Shaping a nanobody against an anti-anti-sigma factor

Our target is an anti-anti-sigma regulatory factor from Micromonosporaceae, possibly one domain of it: MPQTSDRQPSLVDIERGDDGTLVVVPHGTVGAEHAGPLRRILVQAFRRERPSLVILDLADVAAVDPINLGTLIAAGEIAADQRVPIYYDNPPPILAGQLAAAGIPHQHVRTTDS

Our starting binder is this nanobody, numbered sequentially rather than by an antibody scheme: QVKLEESGGGLVQAGGSLRLSCAASGSISSIDYMGWFRQAPGKEREFVADISLDFYVRYYADSVKGRFTIYRDNYKNTVYLQMNSLKPEDTAVYYCNAEDDDTGERYWGQGTQVTVSS

Co-folded model of the target and the binder:
Amino acid sequence: MPQTSDRQPSLVDIERGDDGTLVVVPHGTVGAEHAGPLRRILVQAFRRERPSLVILDLADVAAVDPINLGTLIAAGEIAADQRVPIYYDNPPPILAGQLAAAGIPHQHVRTTDS
Amino acid sequence: QVKLEESGGGLVQAGGSLRLSCAASGSISSIDYMGWFRQAPGKEREFVADISLDFYVRYYADSVKGRFTIYRDNYKNTVYLQMNSLKPEDTAVYYCNAEDDDTGERYWGQGTQVTVSS
Repeated sequence: MPQTSDRQPSLVDIERGDDGTLVVVPHGTVGAEHAGPLRRILVQAFRRERPSLVILDLADVAAVDPINLGTLIAAGEIAADQRVPIYYDNPPPILAGQLAAAGIPHQHVRTTDS
Repeated sequence: QVKLEESGGGLVQAGGSLRLSCAASGSISSIDYMGWFRQAPGKEREFVADISLDFYVRYYADSVKGRFTIYRDNYKNTVYLQMNSLKPEDTAVYYCNAEDDDTGERYWGQGTQVTVSS
């Protein structure tokens, strides 16, 4: 059985739905060193996948550096430019407050109680 | 040219696990993604998972989410697909795929059979 040394952690996992839904799942602490990579991942995902719906699943995000908060906000701008709906799902409370303060509409921030 | 060598297929009971491996060689500096597609008899080849080679982003088909994990070994130019909780509908020939995203060029392995018995 392979040990964890055969596995590499990813900054982002992306799930491709048959219906054109793209679920983007960042993991852990998104520090300043991830700013370039995170932006490139998001731009490539839109270009490569051309989704009809984007969900940023933020449940596994521990902390977000301010520059990467800007990148998450910019993902909404890219989606709007392409007329693609986007949702920010299950952000931790601090991040939810940051998204609201940045002007993300409340209906675009979703939380599951289940 | 890019050469892809697959291994790890076989017969397994439902609920079991397998790990597929794909080793890339040749002109691999232009490859942006490596991953897996599968094809069951009478069906079209379908995407399973891939991983970017420069920033470790991973893509999964919804049908395998939570059961399959793709990962790479930076030191061996090798990509792995860990397949857990296998179901009979996962039975297919699994093809390693490498993609040059700039040109759209894709390279394919010969395929490895995965058979999941109930």

The site pairs a target strand, from Val12 to Gly17, with a helix carrying Ile41, Gln44 and Arg48. The binder's CDR2 and adjoining framework run along the strand, while side chains from all three CDRs reach the helix. Every structure and every effect on binding here is computed, and none is measured. Edits always refer to the binder, and each step is compared with the current lead.

We begin in CDR3 with p.Asp101His. The aspartate forms a salt bridge with the target's Arg47. Predicted binding is much weaker, and the variant has no reliable placement. Histidine is mostly uncharged, so losing the charge pairing is a plausible cause.

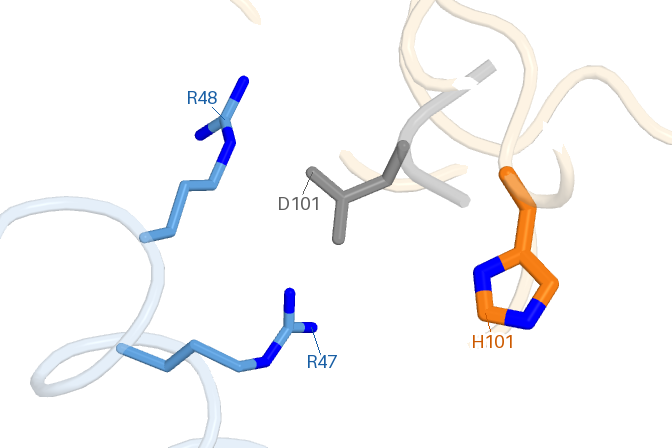
Here p.Asp101His is overlaid on the earlier pose near Arg47 and Arg48, with the old side chain gray, the new one orange and target residues blue. Each close-up shows one of several predicted models, with close polar atoms joined by dashes; the text counts only contacts that most of the models share.

The next step combines p.Tyr33Phe, p.Phe55Glu and p.Glu105Lys. Tyr33, in CDR1, hydrogen-bonds to the target's Gln44 and rests against Arg48, while the other two make no lasting contact. This variant ranks far worse, and its position is uncertain. It loses a hydroxyl and changes charge in two places, so we cannot single out a cause.

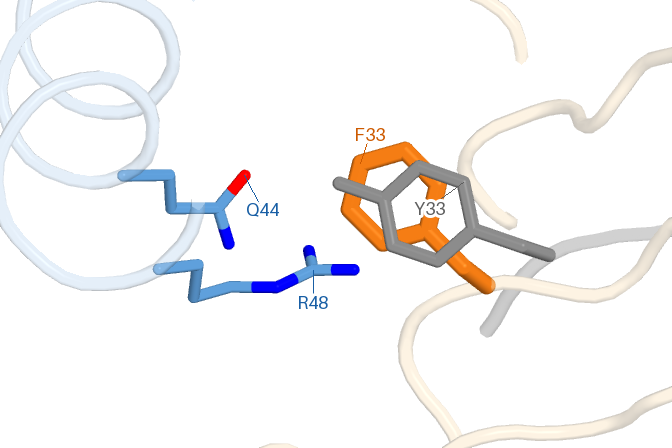
The edit p.Tyr33Phe is shown with the target's Gln44 and Arg48.

Now take p.Tyr33Leu alone, replacing the ring that meets the target's Gln44 and Arg48. It is predicted to be strongly deleterious, with no trustworthy arrangement of the complex. Leucine keeps some hydrophobic bulk, but perhaps this spot needs a flat aromatic face against the arginine.

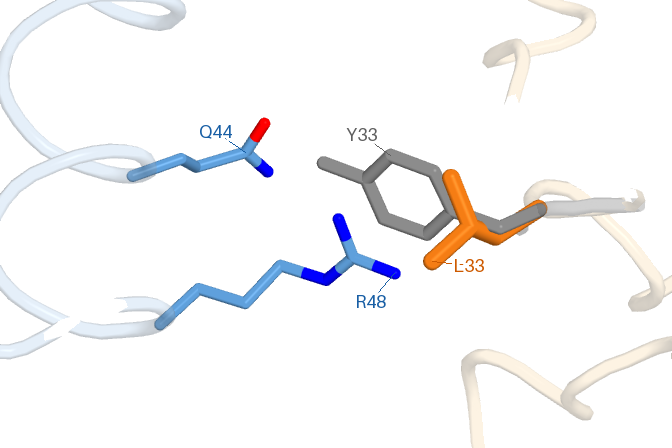
An overlay on the earlier pose places p.Tyr33Leu beside the target's Gln44 and Arg48.

We move to p.Tyr33Phe with p.Tyr59Ser and p.Glu99Tyr. Besides Tyr33's helix contacts, this involves Tyr59, which lies against the target's Ile14, Arg16 and Glu49, and Glu99, which pairs with Arg48. The variant is far less likely to bind, by the model, and its contacts cannot be read. Losing either a ring that spans strand and helix or a salt bridge could contribute.

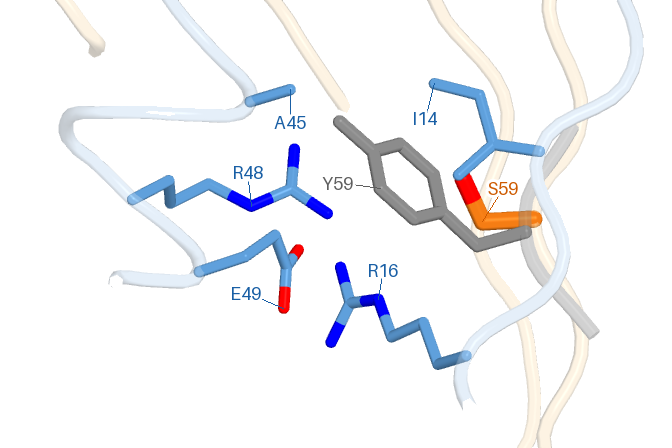
The view shows p.Tyr59Ser among the target's Ile14, Arg16, Ala45, Arg48 and Glu49.

Next, p.Tyr33Phe comes with p.Tyr56Asp and p.Asp101Leu. Tyr33 meets the target's Gln44 and Arg48, Tyr56 in CDR2 only grazes Ser10, Leu11 and Val12, and Asp101 pairs with Arg47. The set is predicted to be very harmful and yields no dependable complex. Leucine cannot keep that salt bridge, though the other edits may share the blame.

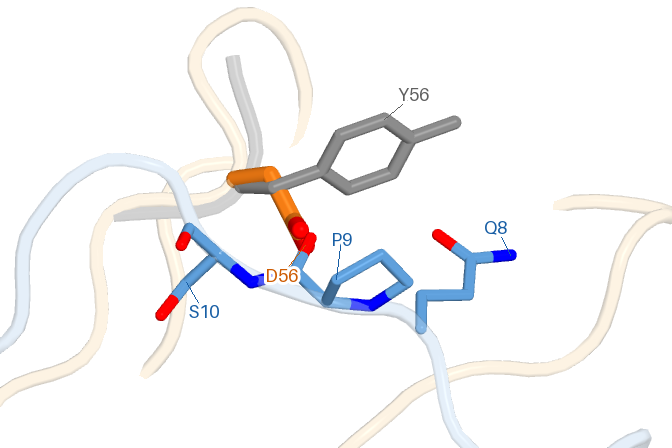
Superimposed on the earlier pose, p.Tyr56Asp appears with the target's Gln8, Pro9 and Ser10.

With p.Asp101Gly, the side chain that pairs with the target's Arg47 is removed altogether. Predicted binding falls sharply, and the binder finds no clear position. Since histidine and glycine both fare poorly, the aspartate itself seems to matter, through its charge or its effect on the loop's shape.

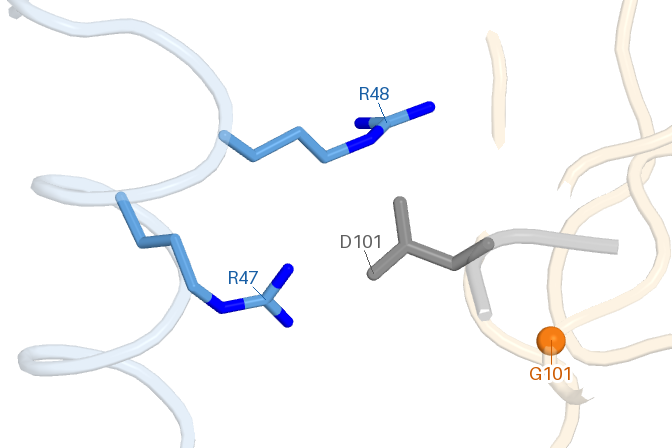
The earlier pose frames p.Asp101Gly with the target's Arg47 and Arg48.

The following step joins p.Tyr33Leu, p.Asp50Asn and p.Tyr59Lys. Tyr33 touches the target's Gln44 and Arg48, Asp50 forms a salt bridge to Arg48, and Tyr59 lies on Ile14, Arg16 and Glu49. The result ranks much worse, with an unresolved interface. Leu33 is already costly alone, and removing an acid while adding a lysine near target arginines may compound that.

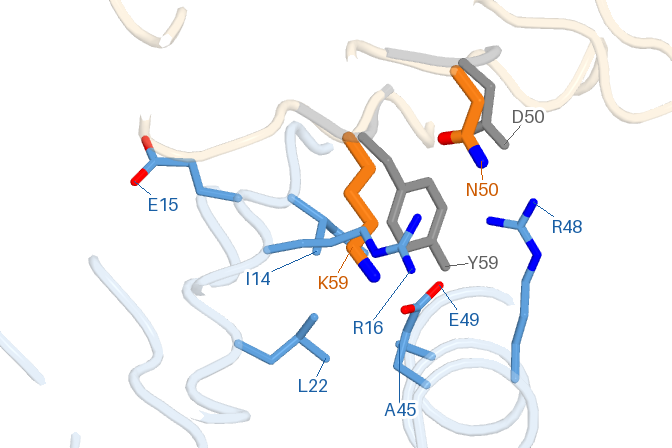
Both p.Tyr59Lys and p.Asp50Asn are overlaid on the earlier pose, with target residues including Ile14, Arg16, Arg48 and Glu49.

What about p.Tyr56Asp by itself? The tyrosine just brushes the target's Ser10, Leu11 and Val12. Predicted binding is far weaker, and the aspartate keeps only a faint touch on Ser10. So small a change in contacts does not explain so large a drop.

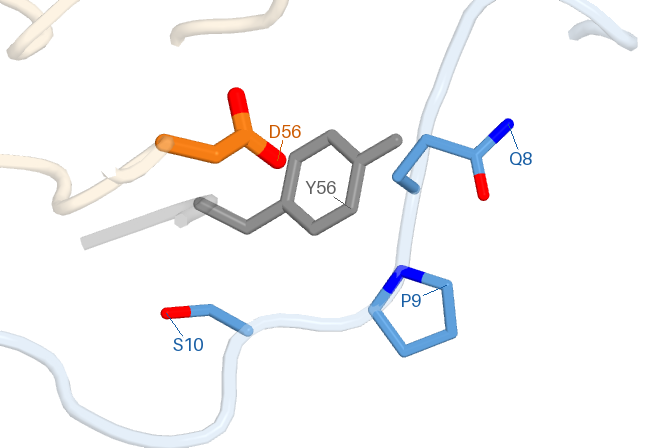
This close-up shows p.Tyr56Asp with the target's Gln8, Pro9 and Ser10.

Staying in CDR2, we have p.Asp50Glu, p.Val57Met and p.Tyr59Gln. Asp50 pairs with the target's Arg48, Val57 nestles against Val12, Ile14 and Ile41, and Tyr59 covers Ile14, Arg16 and Glu49. Together the edits are predicted to be highly deleterious, leaving the docking in doubt. Two side chains lengthen and a ring disappears, and any of these might spoil the fit.

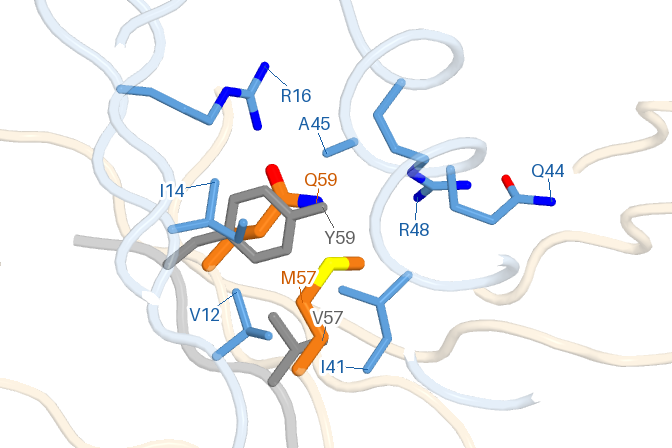
The edits p.Tyr59Gln and p.Val57Met are drawn with target residues including Val12, Ile14, Arg16 and Ile41.

Then p.Val57Met is tested alone, at the hydrophobic patch formed by the target's Val12, Ile14 and Ile41. By the model, it is much less likely to bind, and no convincing complex emerges. Methionine is also hydrophobic, so shape is the likely issue: compact, branched valine suits a strand and a tight space.

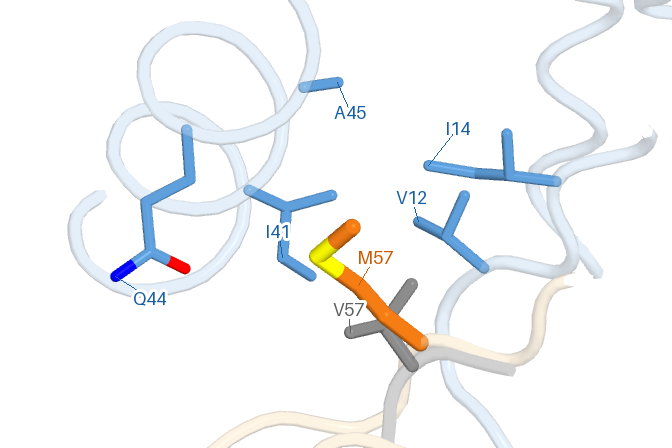
Set onto the earlier pose, p.Val57Met is seen with the target's Val12, Ile14, Ile41, Gln44 and Ala45.

The edit p.Tyr56Asn returns to the ring that skims the target's Ser10, Leu11 and Val12. It ranks far worse and cannot be placed with confidence. Neutral asparagine fares poorly just as aspartate does, so charge alone is an unlikely explanation. A small polar side chain may simply suit this spot badly.

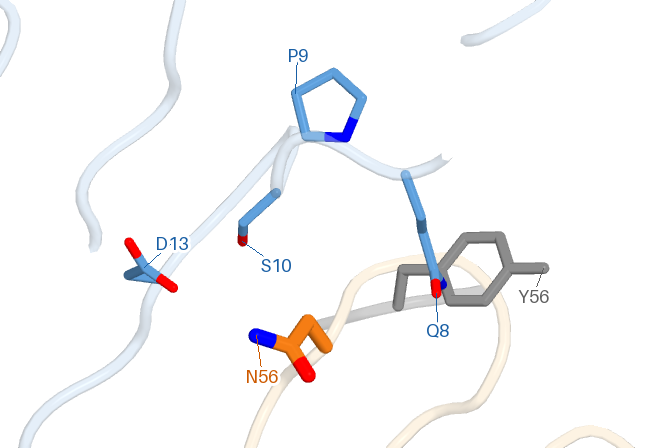
Here p.Tyr56Asn appears with the target's Gln8, Pro9, Ser10 and Asp13.

Now we combine p.Tyr33Phe, p.Tyr56Pro and p.Glu105Lys. Tyr33 meets the target's Gln44 and Arg48, Tyr56 lightly touches Ser10 through Val12, and Glu105 has no persistent partner. Predicted binding is stronger, and all three edits pass into the current lead.

Phe33 loses the hydrogen bond but still leans on Gln44 and Arg48, and Lys105 stays free. Pro56 makes backbone hydrogen bonding contact with the target's Leu11 and Val12 and sits against Leu11 and Ile41. The binder's Phe55 now reaches Ile41, although its Arg58 comes near the like-charged target Arg7. Proline may fix the turn in a shape that extends the strand pairing, but no variant isolates its contribution.

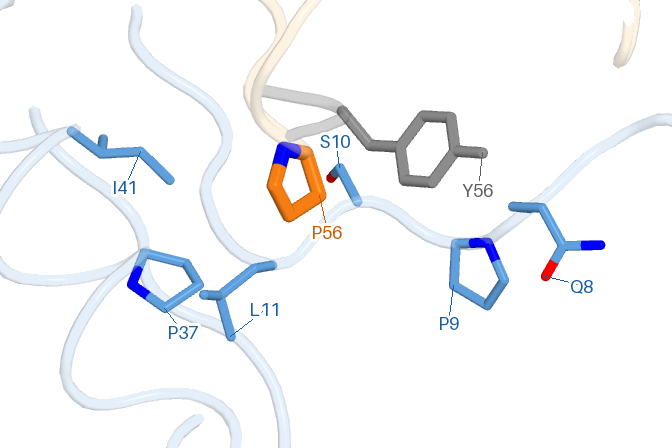
The edit p.Tyr56Pro is shown with the target's Gln8, Pro9, Ser10, Leu11, Pro37 and Ile41.

From this lead, p.Phe33Asn replaces the ring resting on the target's Gln44 and Arg48. It is predicted to be very harmful, and the binding geometry becomes unclear. Asparagine can form hydrogen bonds but, like leucine, lacks an aromatic face, which supports the idea that the ring is what counts.

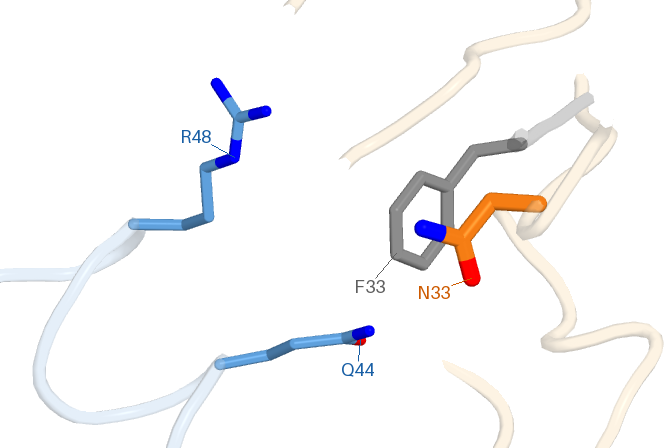
The view shows p.Phe33Asn beside the target's Gln44 and Arg48.

Next comes p.Phe55Leu, in CDR2, where the phenylalanine now lies against the target's Arg40 and Ile41. Predicted binding is much stronger, and this variant becomes the current lead. Leucine keeps both contacts. The binder's Asp54 gains a salt bridge to Arg40, Pro56 reaches the target's Pro37, and Arg58 is no longer close to Arg7. The smaller hydrophobic side chain probably lets the loop settle more snugly against the helix.

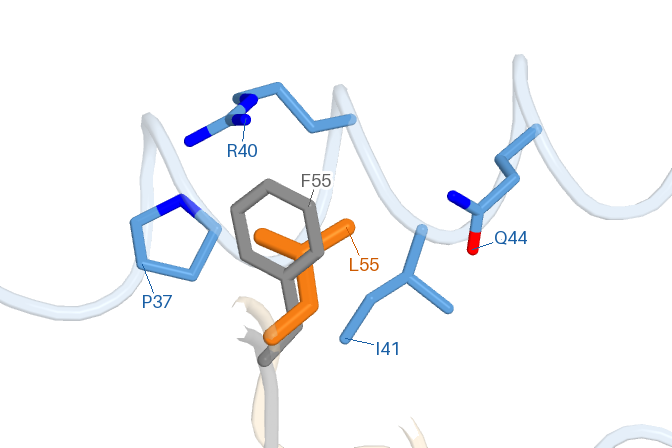
The edit p.Phe55Leu is drawn with the target's Pro37, Arg40, Ile41 and Gln44.

Another step brings p.Phe33Asp, p.Pro56Ala and p.Arg58Asn. Phe33 rests on the target's Gln44 and Arg48, and Pro56 meets Leu11, Val12, Pro37 and Ile41. Arg58 touches Ser10, pairs its backbone with Val12 and Ile14, and forms a salt bridge with Asp13. The variant ranks much worse, without a credible complex. A ring, a rigid turn and a charge pair go at once, so their separate costs are unknown.

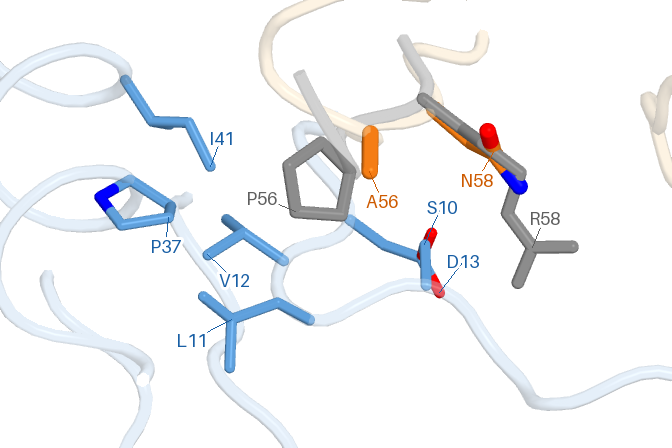
Overlaid on the earlier pose, p.Pro56Ala and p.Arg58Asn appear with the target's Ser10 through Asp13, Pro37 and Ile41.

Consider p.Phe33Gln with p.Val57Arg and p.Tyr59Ser. Phe33 lies on the target's Gln44 and Arg48, Val57 on Val12, Ile14 and Ile41, and Tyr59 on Ile14, Arg16 and Glu49. The model makes this variant far less likely to bind and gives it no settled position. Losing two rings and pushing a long, charged side chain into a hydrophobic patch are all plausible causes.

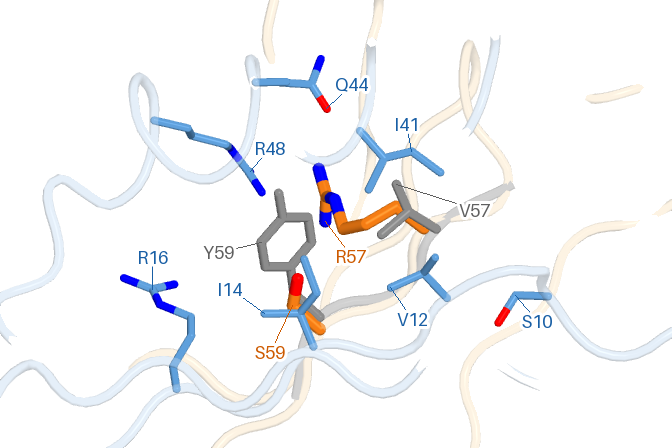
The edits p.Val57Arg and p.Tyr59Ser are superimposed on the earlier pose, near target residues including Val12, Ile14, Arg16 and Ile41.

We turn to p.Asp50Pro, p.Asp54Asn and p.Leu55Met. The aspartates pair with the target's Arg48 and Arg40, respectively, and Leu55 presses on Arg40 and Ile41. The combination is predicted to be severely deleterious, with no interpretable interface. Neither salt bridge can survive, and proline may distort the binder's strand, but these effects cannot be separated.

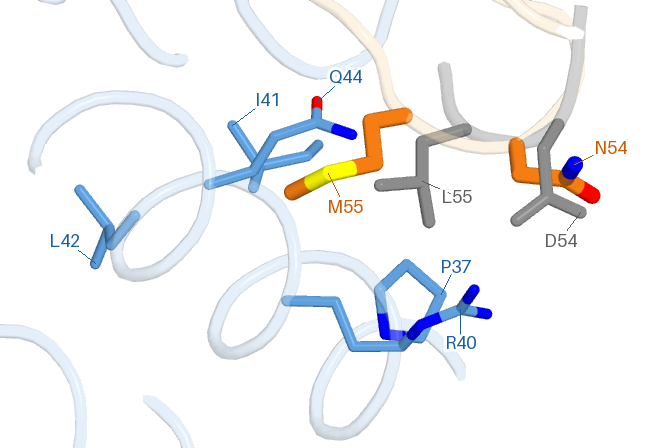
On the earlier pose, p.Leu55Met and p.Asp54Asn are shown with the target's Pro37, Arg40, Ile41, Leu42 and Gln44.

Then come p.Phe33Ile, p.Asp54Arg and p.Tyr59Ser. Phe33 contacts the target's Gln44 and Arg48, Asp54 pairs with Arg40, and Tyr59 spans Ile14, Arg16 and Glu49. Predicted binding is far weaker, and the placement is unreliable. An arginine facing Arg40 would be expected to repel it, and the two lost rings may add to the cost.

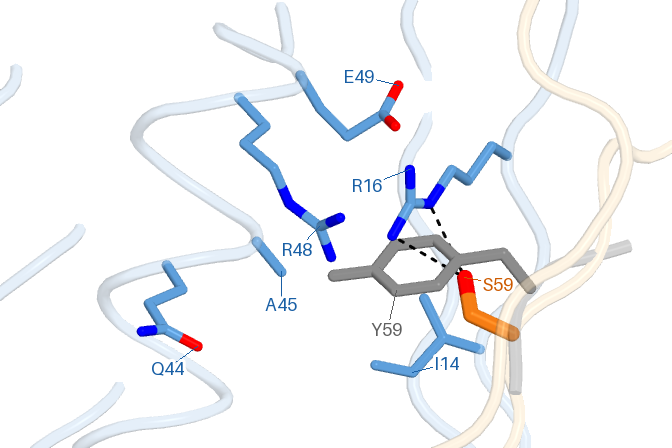
This view shows p.Tyr59Ser with the target's Ile14, Arg16, Gln44, Ala45, Arg48 and Glu49.

The best design overall therefore carries p.Tyr33Phe, p.Phe55Leu, p.Tyr56Pro and p.Glu105Lys. It ranks far better than the start, and its interface is confidently predicted.

Here is its sequence: QVKLEESGGGLVQAGGSLRLSCAASGSISSIDFMGWFRQAPGKEREFVADISLDLPVRYYADSVKGRFTIYRDNYKNTVYLQMNSLKPEDTAVYYCNAEDDDTGKRYWGQGTQVTVSS

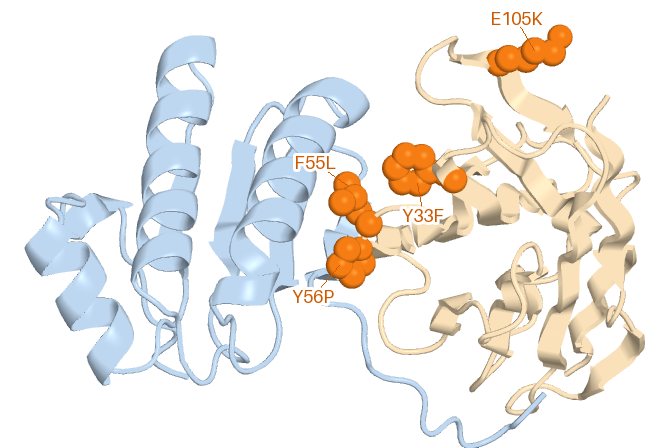
The whole final complex has the target in pale blue, the binder in pale orange and the side chains that differ from the start as orange spheres.

So what does this target want? Along its strand, the predictions favor backbone pairing from binder positions 56, 58, 60 and 62, with Arg58 and Lys65 meeting the target's Asp13 and Glu15. Around the target's Ile41, they favor compact hydrophobic residues: Leu55, Val57 and Pro56, the last supported only in combination. They favor an aromatic ring at binder position 33, where the hydroxyl appears dispensable. Tyr59 is worth keeping between strand and helix, though it is never changed alone.

The helix's arginines are met by binder acids, Asp54 at Arg40 and Asp50 and Glu99 at Arg48, whose individual worth is untested. The predictions also favor keeping the binder's Asp101, although its bridge to Arg47 is not among the final contacts. They argue against losing the ring at 33, placing a small polar residue at 56, lengthening the side chain at 57 and, more tentatively, removing the acids that face the helix.